# Side-chain recognition between a minibinder and an ASCH domain

A leucine on a short helix lay at the heart of this site, with two helical prolines nearby and charged side chains around them. The target, an ASCH domain-containing protein from Gammaproteobacteria, presented this patch to the second and third helices of a 71-residue minibinder.

Target sequence: MIINGIEITKGLIVDKPWIDLILNGEKTWEMRTYSTKYRGQFALIEKGTGLIVGVSTLVDALNPLLPNELMLFFEKHRVDYKSQPELLKWNTPWVLDQSHRVTPTKYKHKQGAVIWVNL

Starting binder sequence: MSEIERQLEELAEEFSADLSPEDRERFRKVFEERKDFWLEFLEDVKPRGEAAVRKVMKYFLEALKRRVLNR

The two are predicted to dock like this:
Amino acid sequence: MIINGIEITKGLIVDKPWIDLILNGEKTWEMRTYSTKYRGQFALIEKGTGLIVGVSTLVDALNPLLPNELMLFFEKHRVDYKSQPELLKWNTPWVLDQSHRVTPTKYKHKQGAVIWVNL
Amino acid sequence: MSEIERQLEELAEEFSADLSPEDRERFRKVFEERKDFWLEFLEDVKPRGEAAVRKVMKYFLEALKRRVLNR
């Protein structure tokens, strides 16, 4: 799929409020249960809309963090684990850079990998 | 000892039971270093009920076990 003149083949579904924090550059760690070897650009898809609303770049994936370590890095992950402790399953930081908004665009969901949306 | 601490210790024994002696020693070391923080966190979860507390205990111990096994 071509977004701003660049071919982007992967998308990630992220819910509010975290997707807005990513797009504003305030959240630089997307917290996941599992690691990934993918590095590069991907589309940010707002959960429940069917719309690509931004682009980001995955630059690193860190080892899973213990709960006490998660508390040290709120400014990076912006997940309030104390108020939603069920989210502790998301302990693996995917480090993002160059997150920005694009004009909202519909996408066609292609069959493929279970973690990533194939575009 | 509080009931939360007793339950956490019981689950820690369960999670570490199948580890090698070396891995079990490492698991216990990190567990003891983190236990006070974990107990404080679990007190904050307590109003959500016993099922929620136990689930959080499992998340803590599962994360620790994965760290020990991935080294």

All structures and outcomes here were computed, and none was confirmed by experiment. Each mutant was made from, and compared with, the best design so far, called the parent.

## 1. F37H/V56Y

F37H/V56Y was strongly disfavored by the calculation. In the parent, Phe37 lay against target Pro67, Asn68 and Met71, and Val56 against target Pro85 and Leu88. The mutant could not be placed reliably; either the more polar histidine or the bulkier tyrosine may have been responsible.

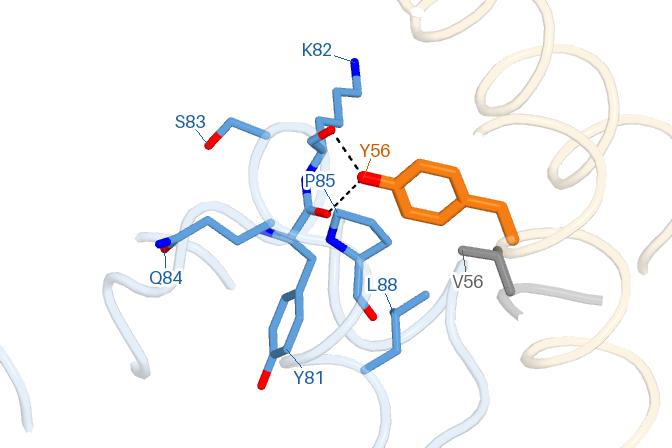
V56Y near target Pro85 and Leu88, with the old side chain gray, the new one orange and target residues blue. In every panel, a dashed line is a polar contact in that particular model; the description keeps to bonds found in a majority of the models.

## 2. F60R

The calculation strongly disfavored F60R. Binder Phe60 had bridged target Pro67 and Leu88, and no dependable complex emerged with arginine. Burying a charge between these nonpolar residues was probably too costly.

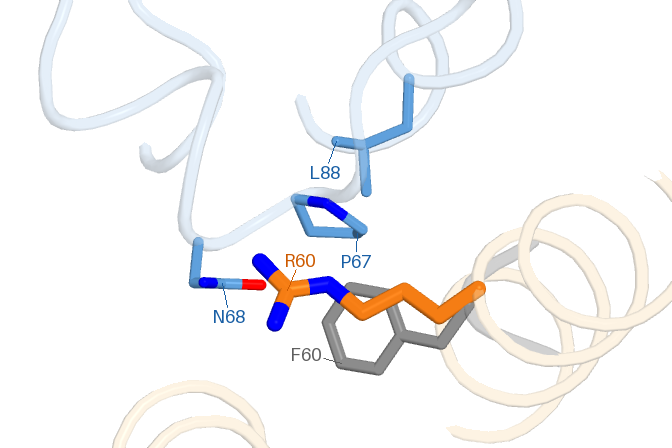
F60R, superimposed on the parent's pose, near target Pro67, Asn68 and Leu88.

## 3. F60M

F60M was favored, and this mutant became the parent. Methionine kept the contact with target Pro67, although both it and binder Val56 lost target Leu88. Binder Arg34 and Phe41 reached target Leu66 and Pro85, respectively, and binder Arg66 hydrogen-bonded to the target's Thr33 backbone. A flexible nonpolar chain may have let the helices settle better.

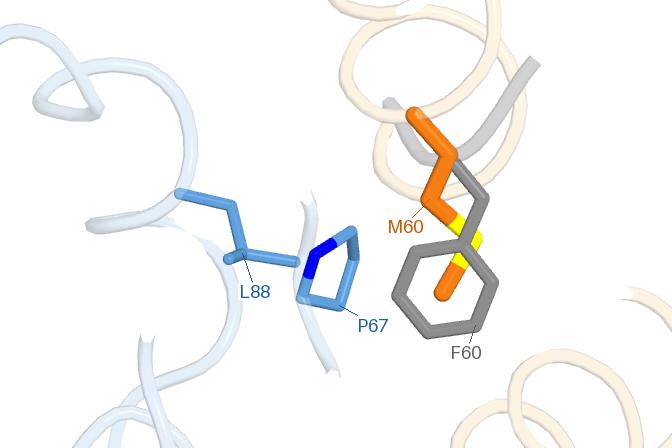
F60M beside target Pro67 and Leu88.

## 4. Y59E

Y59E was heavily disfavored. Binder Tyr59 had rested on target Glu86, Leu88 and Lys89, whereas the mutant's placement was uncertain. Glutamate removed a broad aromatic surface and may also have repelled Glu86.

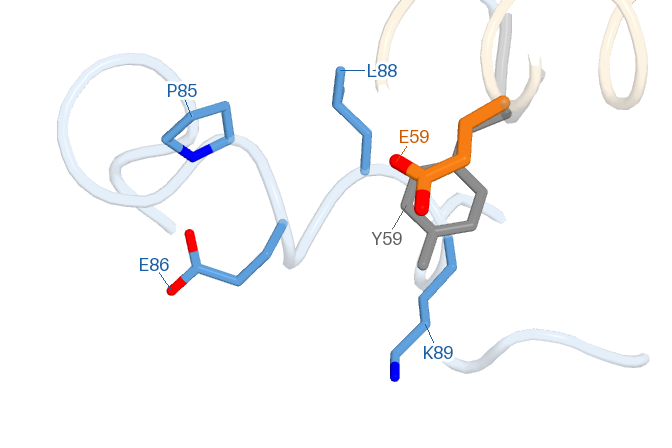
Y59E with target Glu86, Leu88 and Lys89.

## 5. Y59V/R66Q

The calculation disfavored Y59V/R66Q. Of the tyrosine's target partners, valine retained only Lys89, while binder Gln66 lost the hydrogen bond to target Thr33 and merely grazed Pro64. Binder Arg34, Phe41 and Val56 also gave up contacts. Loss of the ring was a plausible cause, but the pair did not isolate it.

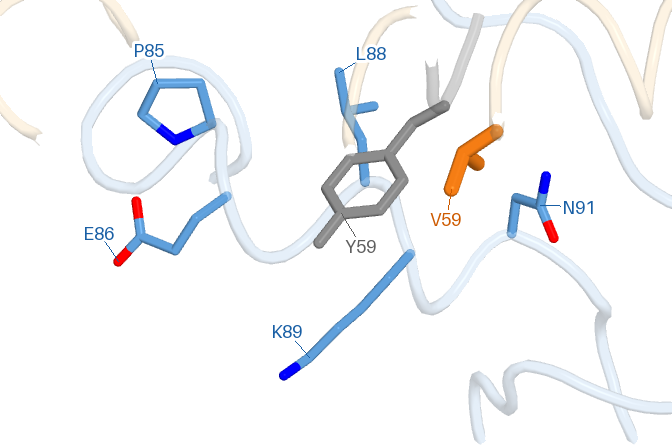
Y59V with target Glu86, Leu88, Lys89 and Asn91.

## 6. W38V/Y59T

W38V/Y59T was disfavored. Binder Trp38 had covered target Leu66 and Pro67, while Tyr59 covered the target helix bearing Leu88. With both rings exchanged for small branched side chains, no reliable arrangement was found, perhaps because too little packing surface remained.

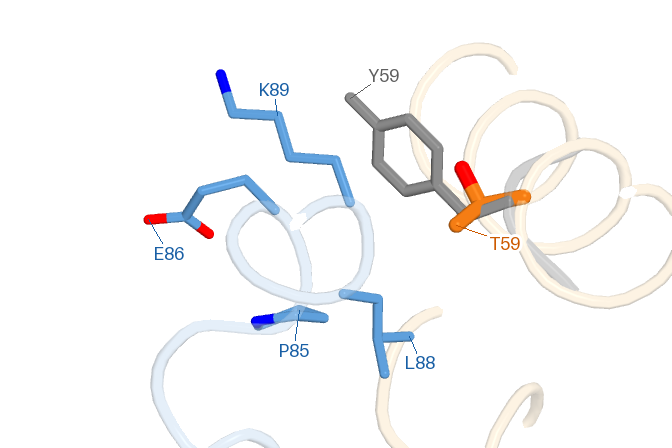
Y59T near target Pro85, Glu86, Leu88 and Lys89.

## 7. F41D/R66L

F41D/R66L was disfavored by a wide margin. Binder Phe41 had nestled among target Tyr81, Lys82, Pro85 and Leu88, a setting probably ill suited to aspartate's charge. Leucine, in turn, could not supply the arginine's hydrogen bond to target Thr33. The mutant's modelled position was unreliable, and the two effects could not be separated.

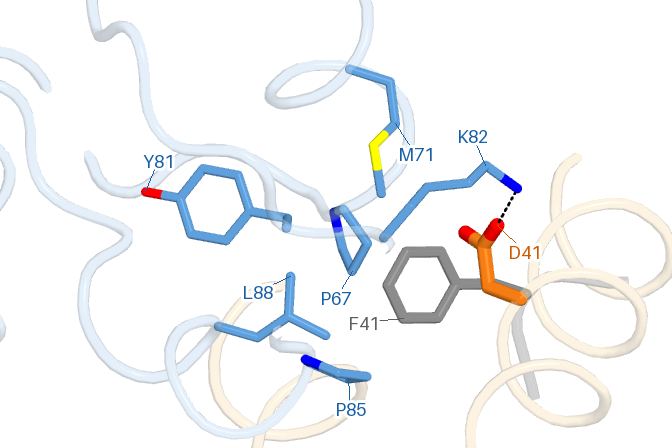
F41D among target Tyr81, Lys82, Pro85 and Leu88.

## 8. E50P/A52L

The calculation strongly favored E50P/A52L, and both replacements were carried forward. Neither original residue had touched the target consistently. Binder Leu52 now lay against target Glu86, and binder Leu64 reached target Leu66. Pro50 made no lasting contact but may have stiffened the start of the binder's third helix. The share of each replacement remained unknown.

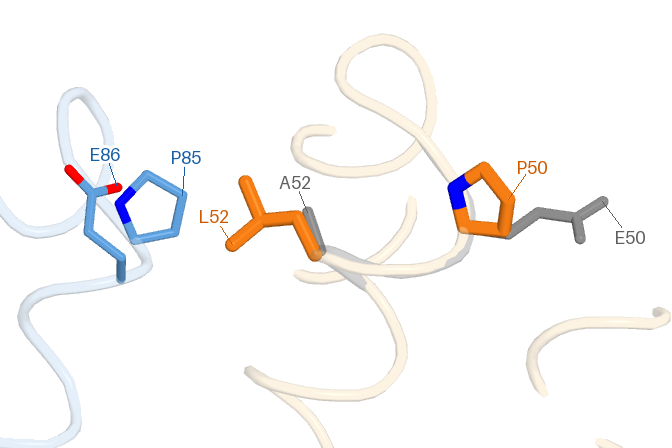
E50P/A52L with target Pro85 and Glu86.

## 9. R48K

R48K was essentially neutral, and the parent was retained. Binder Arg48 had hydrogen-bonded to the target backbone at Lys82 and Ser83. Lysine kept the Ser83 bond and the packing against target Pro85, which apparently sufficed even though binder Leu64 lost its contact.

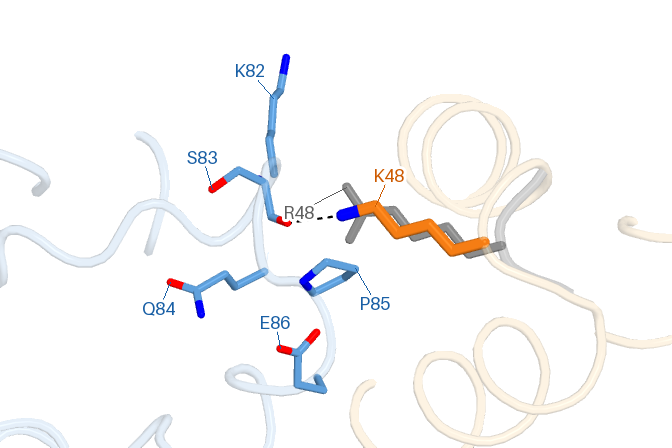
R48K beside target Lys82, Ser83 and Pro85.

## 10. L64M/R66K

L64M/R66K was disfavored by the calculation. Methionine only brushed target Leu66, where leucine had packed, and lysine barely reached target Thr33 and Pro64, forfeiting the arginine's hydrogen bond. Binder Phe41 also lost target Tyr81. Together, two conservative replacements seemed to loosen the fit.

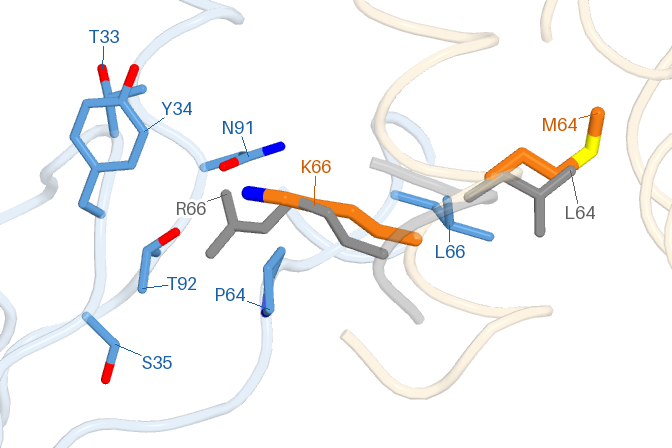
L64M/R66K near target Thr33, Pro64 and Leu66.

## 11. F37L

F37L was strongly disfavored. The binder's phenyl ring had spanned target Pro67, Asn68 and Met71, but leucine only skimmed Asn68. Binder Phe41 picked up Met71, while binder Arg34, Arg48 and Leu64 lost packing. Nonpolar character alone appeared insufficient here without the ring's size and flat face.

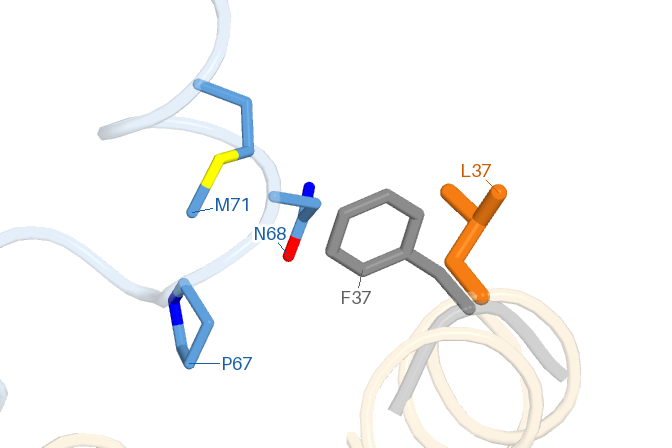
F37L facing target Pro67, Asn68 and Met71.

## 12. R34V

The calculation favored R34V, making this mutant the parent. Valine gave up the arginine's hydrogen bond to target Asn68 but still packed against that residue. Binder Met60 gained target Leu88, while binder Arg48 slipped off target Pro85. Compact nonpolar packing may have been worth more than a hydrogen bond from a long, mobile side chain.

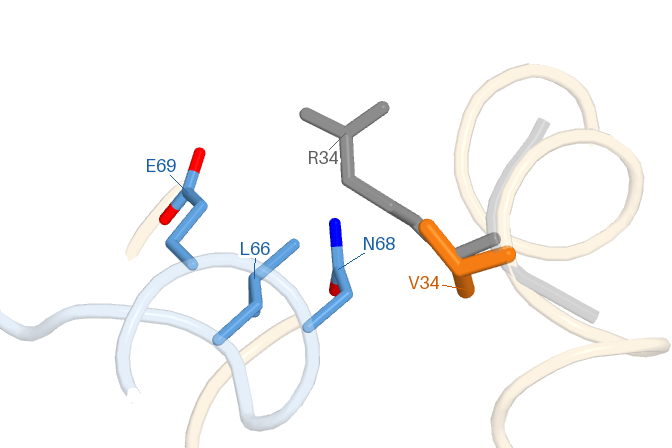
R34V near target Leu66, Asn68 and Glu69.

## 13. R67L

R67L was disfavored. Binder Arg67 had formed a salt bridge with target Glu69, hydrogen-bonded to the Pro64 backbone and lain along Leu66. Leucine made no persistent contact, and renewed packing of binder Arg48 against target Pro85 evidently did not compensate.

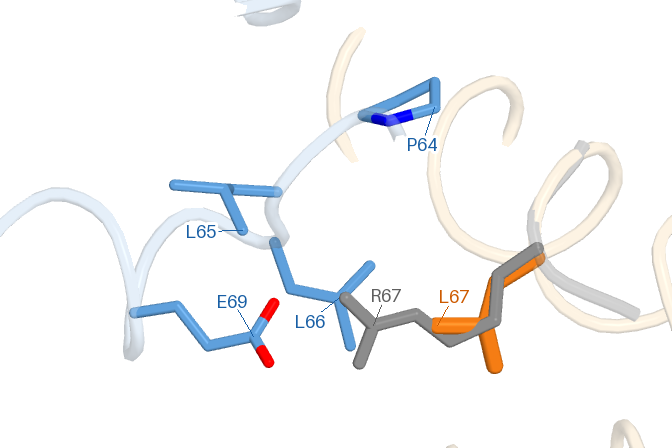
R67L with target Pro64, Leu66 and Glu69.

## 14. R66Q

R66Q left the result about unchanged and was not kept. Binder Arg66 had hydrogen-bonded to target Thr92 and the Thr33 backbone, whereas glutamine only grazed target Pro64 and Asn91. Binder Met60 also lost target Leu88. The contacts did not explain this tolerance, which hinted that Y59V had caused the penalty in mutant 5, although the parents differed.

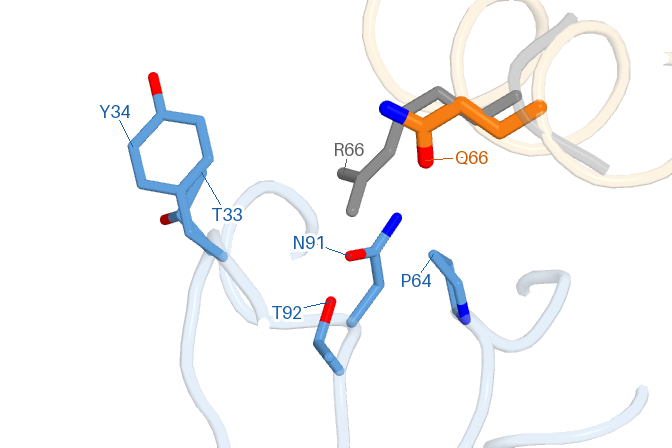
R66Q near target Thr33, Pro64, Asn91 and Thr92.

## 15. V45E/R48H

The calculation disfavored V45E/R48H. Glutamate kept the valine's contact with target Pro85 and added Lys82, without forming a salt bridge. Histidine lost the arginine's bond to the target's Ser83 backbone, and binder Met60 left target Leu88. Histidine's shorter reach, the new charge, or both may have been responsible.

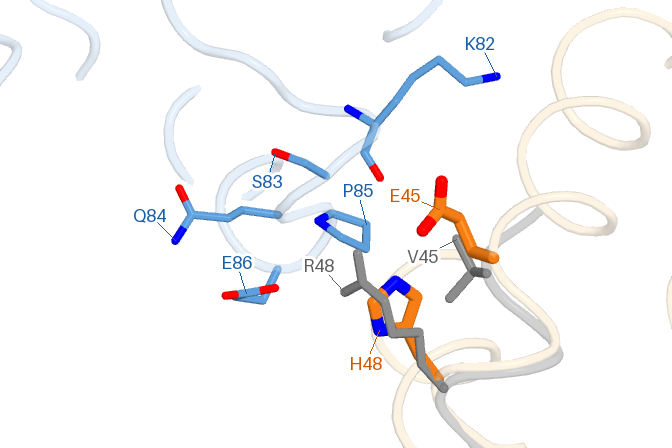
V45E/R48H beside target Lys82, Ser83 and Pro85.

## 16. V45I

V45I was neither favored nor disfavored, so the parent stood. Isoleucine met target Pro85 as valine had. Binder Arg48 and Leu52 joined it there, while binder Met60 lost target Leu88. The extra carbon seemed to fit without net benefit.

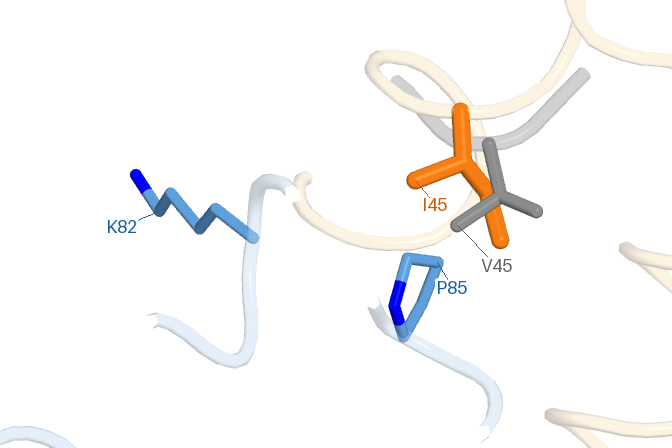
V45I with target Lys82 and Pro85.

## 17. V56Y

V56Y was strongly disfavored by the calculation. Where valine had touched target Pro85, tyrosine also reached Gln84 and Leu88 and hydrogen-bonded to the Lys82 backbone. Binder Trp38 and Phe41 gained contacts too, but binder Leu52 lost target Glu86, and binder Arg66 lost target Thr33 and Pro64. The large ring probably displaced the binder, which would also fit mutant 1.

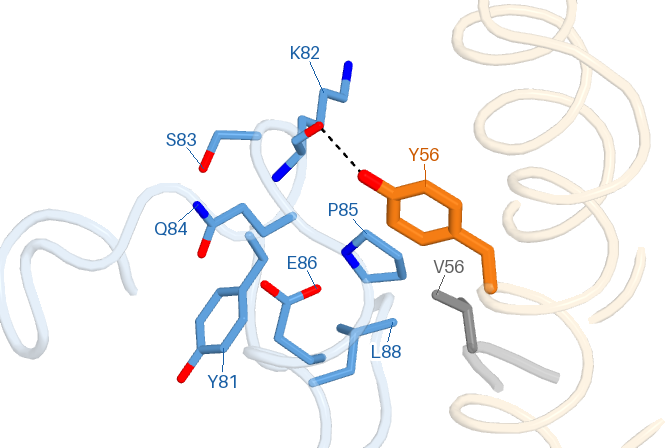
V56Y among target Lys82, Gln84, Pro85 and Leu88.

## What the predictions favored

The best design was mutant 12, which carried R34V/E50P/A52L/F60M and was strongly favored over the start, with a confidently predicted interface.

Final binder sequence: MSEIERQLEELAEEFSADLSPEDRERFRKVFEEVKDFWLEFLEDVKPRGPALVRKVMKYMLEALKRRVLNR

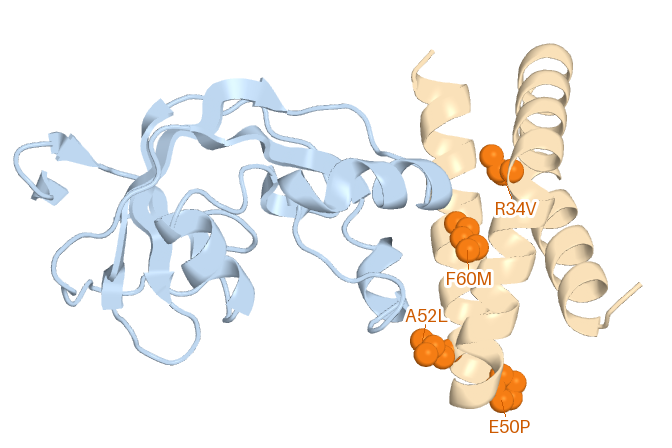
The final complex, with the target pale blue, the binder pale orange and side chains that differ from the start as orange spheres.

The predictions favored a nonpolar binder face across target Pro67, Pro85 and Leu88. Binder Phe37 had the clearest need for a ring, and every mutant lacking Tyr59 fell behind. Trp38 and Phe41 completed this aromatic surface, although each was replaced only in a pair. Among the rings, the binder did well with valine at 34 and 56, valine or isoleucine at 45, methionine at 60, and Pro50 together with Leu52.

At the rim, the predictions favored binder Arg67 opposite target Glu69, and accepted arginine or lysine at binder position 48 to reach the target's Ser83 backbone. Binder position 66 tolerated glutamine. The changes to avoid were arginine at 60, glutamate at 59, a bulky ring at 56, smaller side chains at 37 and, on the evidence of a paired replacement, aspartate at 41.